Researcher: The target is the Hpt domain-containing protein from Achromobacter marplatensis: MPHDPKVPQRGGEASRRADPGPAVPASLRRLFLDTMSSDVATLEQSLAQRDGQAAQLMLHRIRGALAMVKLTEILTRVDAFDTQVRRDGWNEHAFRMASRLMLELRAFLVQV

The starting nanobody, numbered sequentially rather than by an antibody scheme, is: EVQLVESGGGLVQAGGSLRLSCVASGIGADLDFMAWYRQPPGNERDWVATIFRTTTSYADSVKGRFTVSRDNAKNTLYLQMNSLEPEDTATYYCWDFYRDIWGQGTLVTVSS

The predicted pose of the binder on its target:
């Protein structure tokens, strides 16, 4: 029985919004945040409905936005998850792994 | 740390009903995105139902018989199980989507 509890540590580091400044022009920052927040919320709803096809579409949109702003660490995790799901399908493992990804996406959006 | 504790399992005859509870406790506990899973004897854990805000979803095998709900004032998630069948025999677990934590489980045995 895999009962290893994993407690995410909130970063106490005041590293802030790693300023996405040159990668996201200041004039477009609000549009980026509004669009990403909407897409992440839609992904949450798709996961709650167990709708893998809708979730895949939103994941694709999120990947594209992250690539445009060159947020390498979170993009790498989104790409790895996308690769796994495309290979193995939206099985139970995929839906459970999505919880970690959604936590990271939400934390990123708070910091932008 | 957040902890989940299931209760309400027991022995019931086919056609009967049970209500399971999952109480969340600890700093930061909430029940925004939760699921029920079950593990039949000798088998893997299977998804049963999900609740996210007002959205609920169910595995085909339990639709119309099981209802997931929650009481945020009590930090308690419920699974109402009606018209129980011997195939519903399993240990039932609640799962917190964002925290990726499980309860210890409560055994339901449905006799024919």
């Amino acid at each position: 029985m895999p009962h290893d509890p994993k407690v995410p540590q909130r970063g106490g580091e005041a590293s802030r919004r790693a300023d996405p400044g040159p990668a996201v022009p200041a004039s477009l920052r609000r549009l980026f945040l509004d669009t990403m927040s909407s897409d992440v919320a839609t992904l949450e709803q798709s996961l709650a409905q167990r709708d893998g096809q809708a979730a895949q579409l939103m994941l694709h949109r999120i990947r594209g936005a992250l690539a445009m702003v060159k947020l390498t660490e979170i993009l790498t995790r989104v790409d790895a998850f996308d690769t796994q799901v495309r290979r193995d399908g939206w099985n139970e493992h995929a839906f459970r792994m999505a919880s970690r990804l959604m936590l990271e996406l939400r934390a990123f959006l708070v910091q932008v | 740390e957040v902890q989940l504790v299931e209760s309400g399992g027991g022995l019931v005859q086919a056609g009967g009903s049970l209500r399971l509870s999952c109480v969340a406790s600890g700093i930061g506990a909430d029940l925004d995105f939760m699921a029920w899973y079950r593990q039949p004897p000798g088998n893997e854990r299977d998804w049963v139902a999900t609740i996210f805000r007002t959205t609920t979803s169910y595995a085909d095998s339990v639709k119309g018989r099981f209802t997931v709900s929650r009481d945020n004032a009590k930090n308690t998630l419920y699974l109402q199980m009606n018209s129980l069948e011997p195939e519903d025999t399993a240990t039932y677990y609640c799962w917190d989507f964002y925290r990726d934590i499980w309860g210890q489980g409560t055994l339901v045995t449905v006799s024919s």

Modeller: All structures and binding outcomes here are computed predictions, not measurements.

Researcher: What does F33Y/S57G do to the starting nanobody?

Modeller: It is expected to be a stronger binder, and becomes the working design. In CDR1, F33 lay against target L47 and A48, whereas Y33 meets E44, M102 and L103. In CDR2, glycine gives up serine's hydrogen bond to the target's A48 backbone. The nanobody shifts, and its F52 gains contact with target L47, S99 and M102. This broader packing may outweigh the lost contacts, though neither substitution can be credited alone.

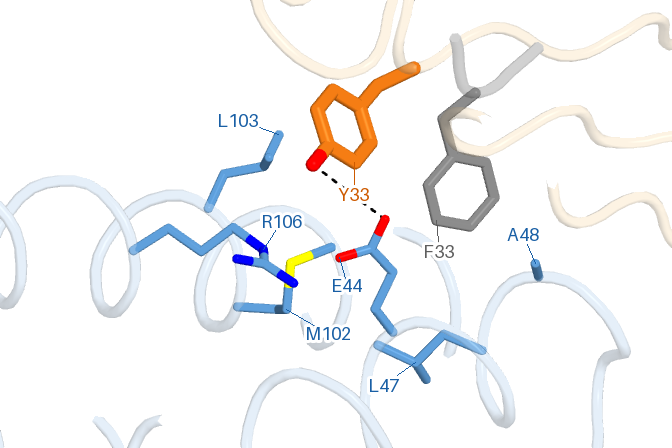
F33Y near target E44, M102 and L103, with the old side chain gray, the new one orange and target residues blue. Here and below, any dashes link polar atoms that lie close in one sampled model; the text counts only contacts that most of the models share.

Researcher: What about Y33F/R53Y?

Modeller: A much weaker binder is expected. Y33 loses its hydroxyl, and R53 in CDR2 loses the charge that formed a salt bridge with target E44. The nanobody docks differently, with F33 against target H60 and G64, and Y53 against R61. The starting design reached the original site with F33, so losing the salt bridge may matter.

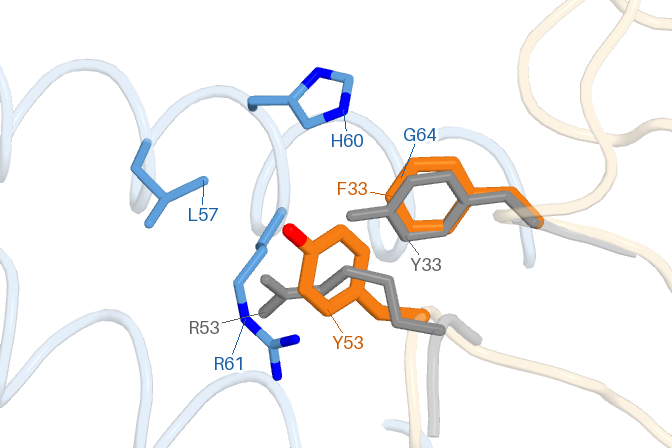
Y33F/R53Y, with the designs superimposed beside target H60, R61 and G64.

Researcher: And D30N/T55S?

Modeller: That design is expected to bind more weakly. Position 30 in CDR1 makes no lasting contact either way. In CDR2, T55 touched target Q45, A48 and Q49, but serine, a methyl group smaller, keeps only Q45. The binder's Y33 also leaves target E44. Reduced packing plausibly explains the result, despite a new salt bridge from binder D100 to target R96.

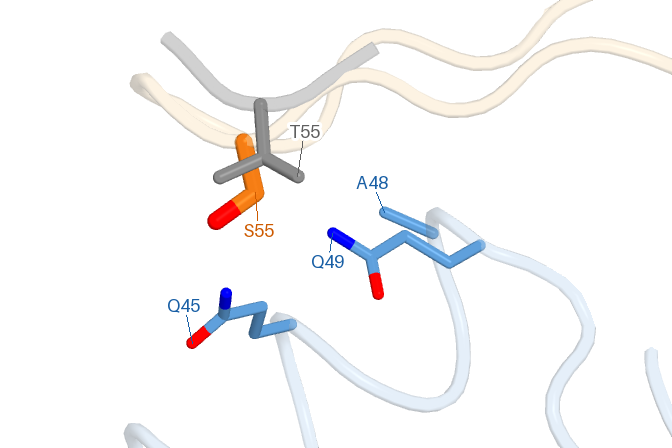
T55S beside target Q45, A48 and Q49.

Researcher: How does G57Y/Y98E fare?

Modeller: It is expected to be a far weaker binder, with no reliable placement on the target. G57 only grazed target A48 and Q49, and a tyrosine ring may not fit there. In CDR3, Y98 rested on target L103 and made a backbone hydrogen bond to R100. Glutamate would put a charge beside that leucine. Either change could be responsible.

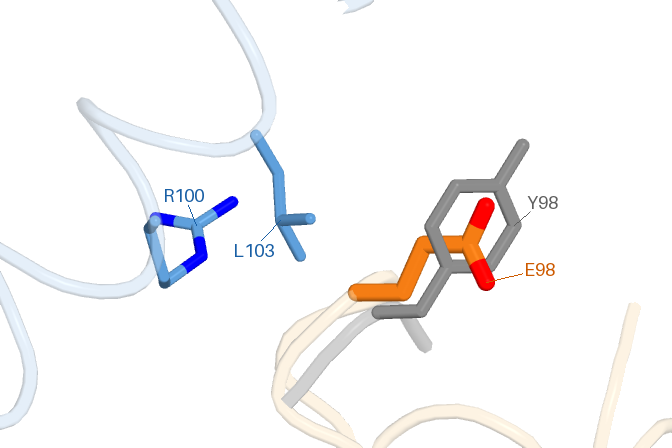
Y98E with target R100 and L103.

Researcher: Suppose the substitutions are Y33F/R53E.

Modeller: Expect much weaker binding; no convincing complex emerges. Y33, which contacted target E44, M102 and L103, loses its hydroxyl. Binder R53 lay near the like-charged target R106, so glutamate might seem suitable, but it would also turn the salt bridge with E44 into a repulsion.

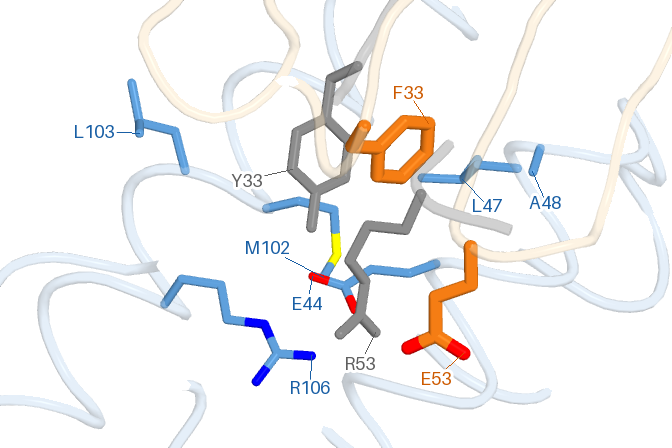
Y33F/R53E near target E44, M102, L103 and R106.

Researcher: What happens with F52Y/D100A?

Modeller: The prediction is a much weaker binder without a well-defined pose. F52 in CDR2 nestled among target E44, L47, A48, S99 and M102, a partly hydrophobic patch where an added hydroxyl may lack room or a partner. D100 in CDR3 only brushed target R100, so I suspect F52Y more, although alanine also removes a potentially useful charge.

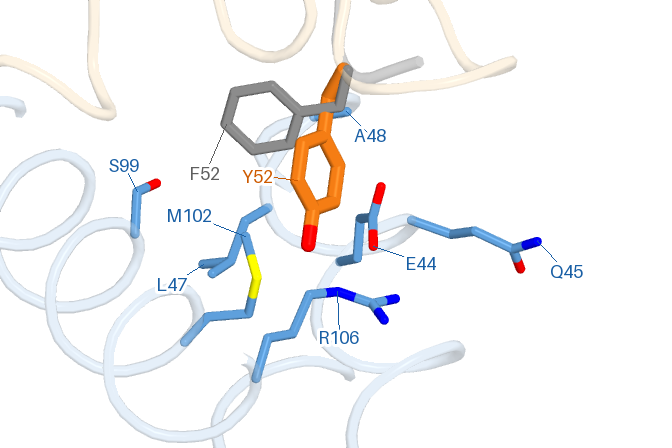
F52Y overlaid on the earlier pose, among target E44, L47, A48, S99 and M102.

Researcher: How about G57L/D100E?

Modeller: This is expected to bind far more weakly, and cannot be placed with confidence. Glutamate keeps the charge of binder D100 near target R100, adding only length. Leucine, like tyrosine earlier, adds bulk where G57 skimmed target A48 and Q49. Crowding at 57 would fit both results, but neither design tests it alone.

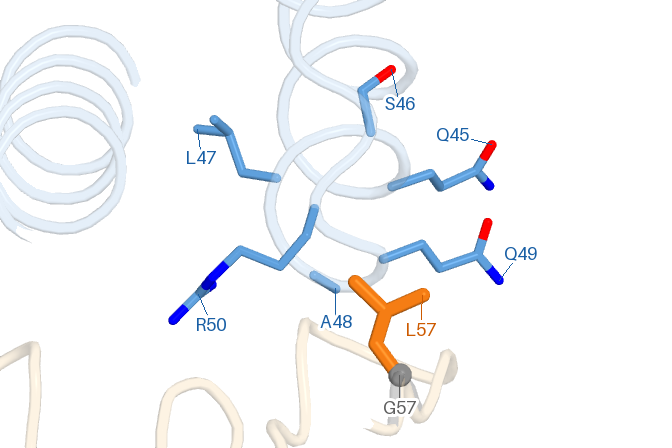
G57L overlaid on the earlier pose, near target A48, Q49 and R50.

Researcher: What is the prediction for Y33I/T54D?

Modeller: A far weaker binder, with no dependable pose. Branched isoleucine probably cannot reproduce the reach of Y33's ring across target E44, M102 and L103. T54 in CDR2 had no stable contact, though aspartate adds negative charge to a loop that faces target E44.

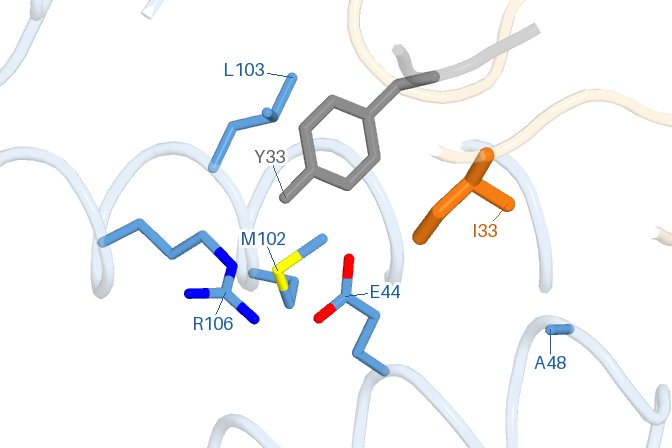
Y33I beside target E44, M102 and L103.

Researcher: And T55I/Y98T?

Modeller: This one is expected to be a stronger binder, so it is now the working design, keeping Y33 and G57. T55 touched target Q45, A48 and Q49, while I55 covers E44, Q45 and A48. Its larger nonpolar surface may suit the alanine and the carbon stems of those polar side chains. T98 only grazes target R100 and L103, giving up tyrosine's packing and backbone hydrogen bond, but framework residues Y37 and W102 gain packing on target R96. The benefit belongs to the pair.

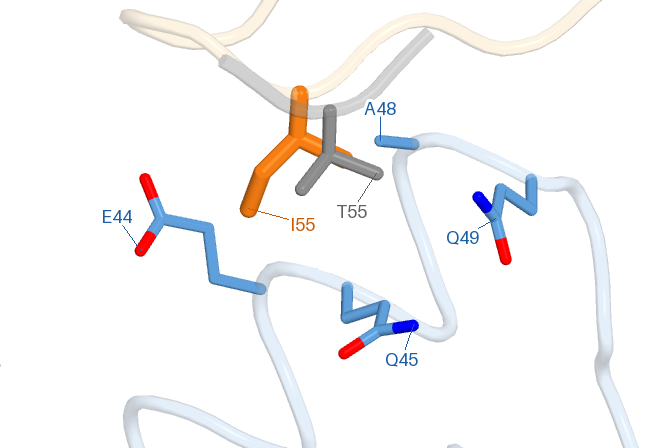
T55I with target E44, Q45, A48 and Q49.

Researcher: What does I55K/W95E do from there?

Modeller: Binding is expected to be much weaker. I55 lay on target E44, Q45 and A48, and W95 in CDR3 lay against R96. Opposite charges might look complementary to E44 and R96, but the nanobody relocates: K55 meets target L31 and T35, and E95 pairs with K70. The original site seems to prefer packing at one or both positions.

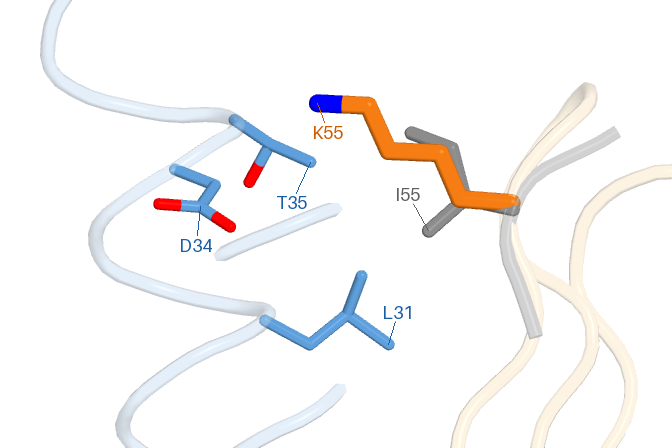
I55K, with the designs superimposed beside target L31, D34 and T35.

Researcher: What if G57S/T98Y restores two starting residues?

Modeller: The result is expected to be a much weaker binder. S57 regains its hydrogen bond to the target's A48 backbone, and Y98 recovers its backbone bond to R100 and packing on L103. However, the pose shifts. Binder Y33 loses a hydrogen bond that the working design makes to target R106, and Y37 loses its bond to R50 and packing on E92. Local gains apparently come at the cost of the overall fit.

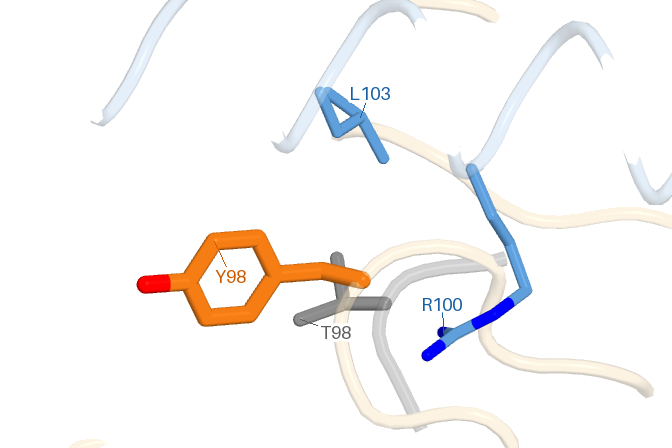
T98Y beside target R100 and L103.

Researcher: How does Y33G/I55L compare?

Modeller: It is expected to bind much more weakly, and has no trustworthy pose. In the working design, Y33 hydrogen bonds to target E44 and R106 while covering M102 and L103. Glycine removes that whole side chain. This probably overshadows the subtler change of branching at 55, beside target E44, Q45 and A48.

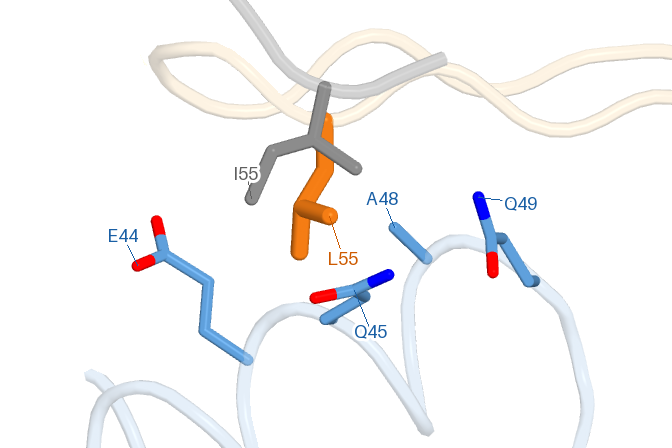
I55L overlaid on the earlier pose, near target E44, Q45 and A48.

Researcher: What about Y33H/F97Y?

Modeller: Again a far weaker binder is expected, with its placement unresolved. Histidine is shorter than Y33 and may not span target E44 and R106. F97 in CDR3 sat against target R96 and S99, with a backbone hydrogen bond to R100, and an added hydroxyl could crowd that spot.

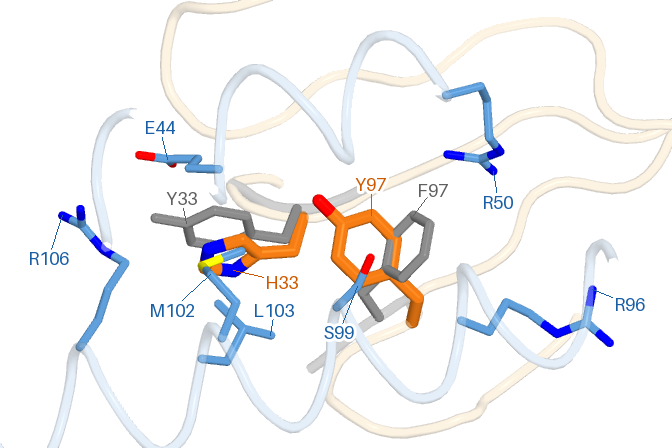
F97Y/Y33H overlaid on the earlier pose, with target E44, R96, S99 and R106.

Researcher: And T98W/R99W, both in CDR3?

Modeller: Much weaker binding is predicted. Unlike the lightly touching threonine, W98 lies against target V7 and L103 and makes a backbone hydrogen bond to R100. Binder R99 had no persistent contact, and W99 merely brushes target H3 and R100. Meanwhile, binder Y37 and W102 lose their packing on target R96, and D100 loses the working design's salt bridge to R100. The large rings may disturb how the loop and framework sit.

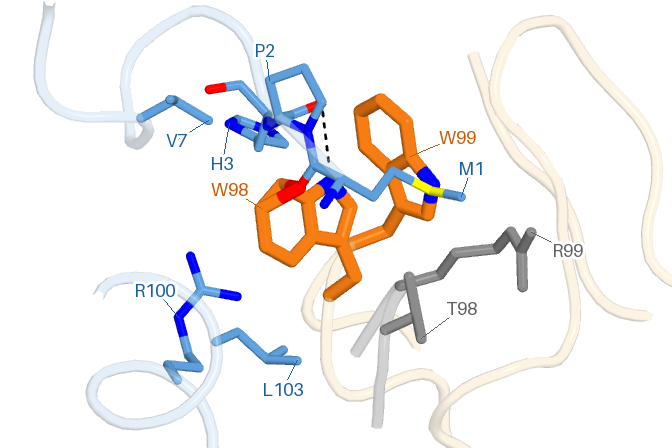
T98W/R99W near target H3, V7, R100 and L103.

Researcher: Where does F97H/T98V land?

Modeller: It is expected to be a weaker binder. H97 keeps the backbone hydrogen bond to target R100, and V98 adds one, but the smaller, more polar ring loses F97's packing on R96 and S99. Binder T56 also loses a backbone bond to target Q49, and D100 its salt bridge to R100. The added bond apparently cannot compensate.

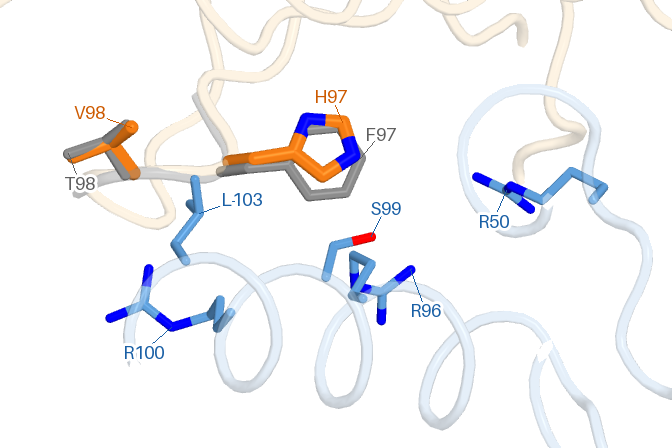
F97H/T98V with target R96, S99, R100 and L103.

Researcher: What comes of Y33N/R53N?

Modeller: A much weaker binder is expected, docked in another position. Both original side chains bonded to target E44, and asparagine is shorter than either, with neither ring nor charge. N33 now just grazes target G64, while N53 meets R61. This suggests the original pair helps hold the nanobody at its site.

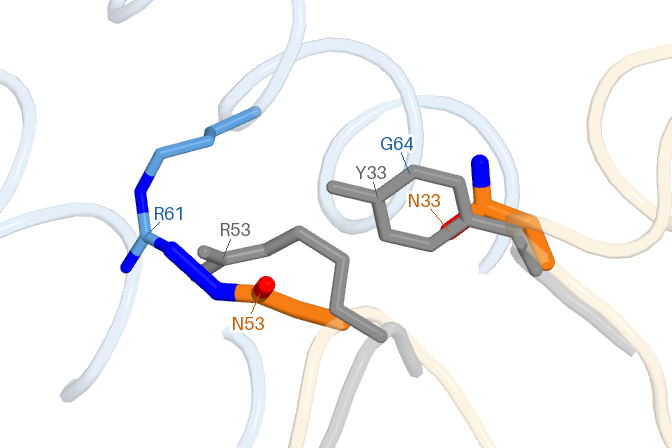
Y33N/R53N, with the designs superimposed beside target R61 and G64.

Researcher: How does F97W/R99S do?

Modeller: It is expected to be far weaker as a binder, and no credible pose is found. Since binder R99 had no consistent contact, the likelier cause is tryptophan overfilling F97's place against target R96 and S99. Serine could also alter the loop's shape.

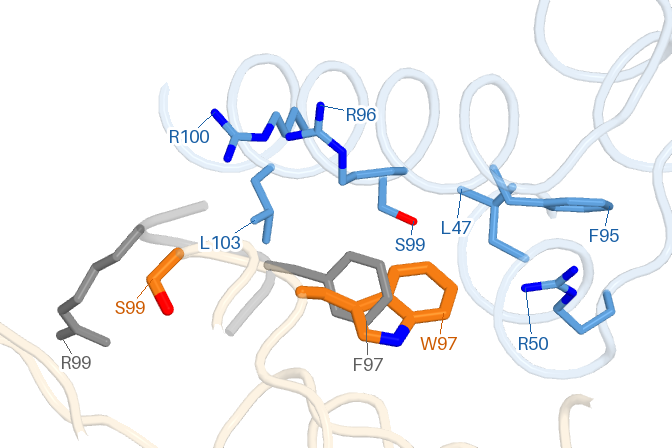
F97W/R99S near target R96, S99 and R100.

Researcher: And Y33S/T56L?

Modeller: Expect a much weaker binder, whose position on the target is uncertain. Serine keeps a hydroxyl but lacks the ring that carried it toward target E44 and R106 and covered M102 and L103. T56 in CDR2 made a backbone hydrogen bond to target Q49, which leucine could in principle retain, so I suspect Y33S more.

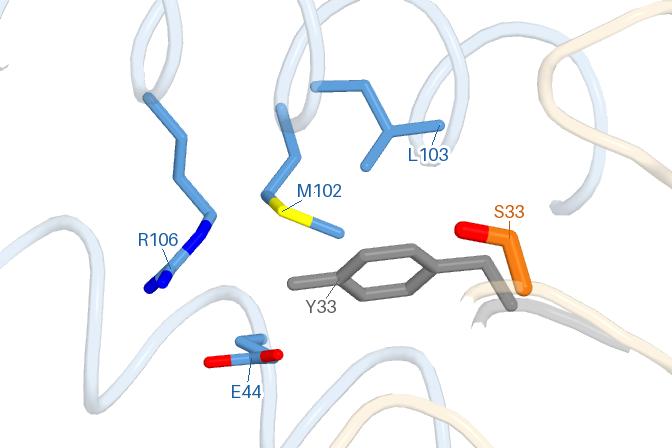
Y33S overlaid on the earlier pose, with target E44, M102, L103 and R106.

Researcher: Which design is best overall?

Modeller: The working design, carrying F33Y/T55I/S57G/Y98T. It has a confidently predicted interface and is expected to be a much stronger binder than the starting nanobody. Its sequence is: EVQLVESGGGLVQAGGSLRLSCVASGIGADLDYMAWYRQPPGNERDWVATIFRTITGYADSVKGRFTVSRDNAKNTLYLQMNSLEPEDTATYYCWDFTRDIWGQGTLVTVSS

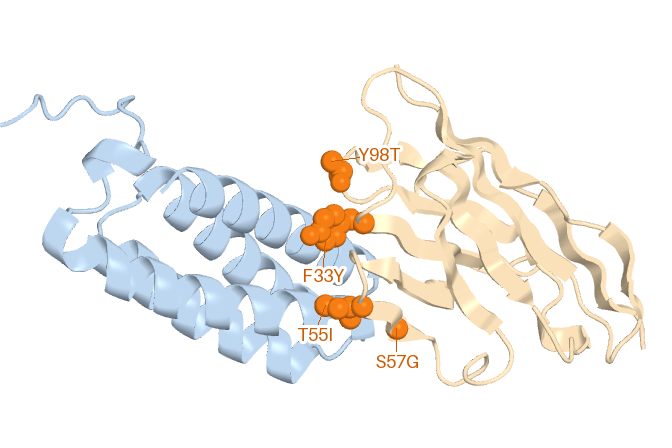
The whole final complex, with the target pale blue, the binder pale orange and the substituted side chains as orange spheres.

Researcher: What does this target want from a binder?

Modeller: The predictions favor aromatic and nonpolar packing on its helices, secured by polar bonds. Binder Y33 supplies a ring for target M102 and L103 and a hydroxyl for E44 and R106. F52 covers the patch around target L47, A48 and M102, R53 offers a positive charge to E44, and I55 adds nonpolar contact with E44, Q45 and A48.

Alongside these, binder W95, F97 and W102 lie against target R96, and D100 pairs with R100. The framework also contributes through Y37, which hydrogen bonds to target R50, E92 and R96, and W47, which rests on R50 and E92.

Small residues are favored at binder positions 57 and 98, here glycine and threonine. The predictions argue against bulk there, replacing Y33 or R53, altering the phenylalanines at 52 and 97, and trading packing at 55 and 95 for charges. Because every design changes two residues, these preferences are inferences. Throughout, the predictions favor preserving the fit of the whole interface over adding a local contact.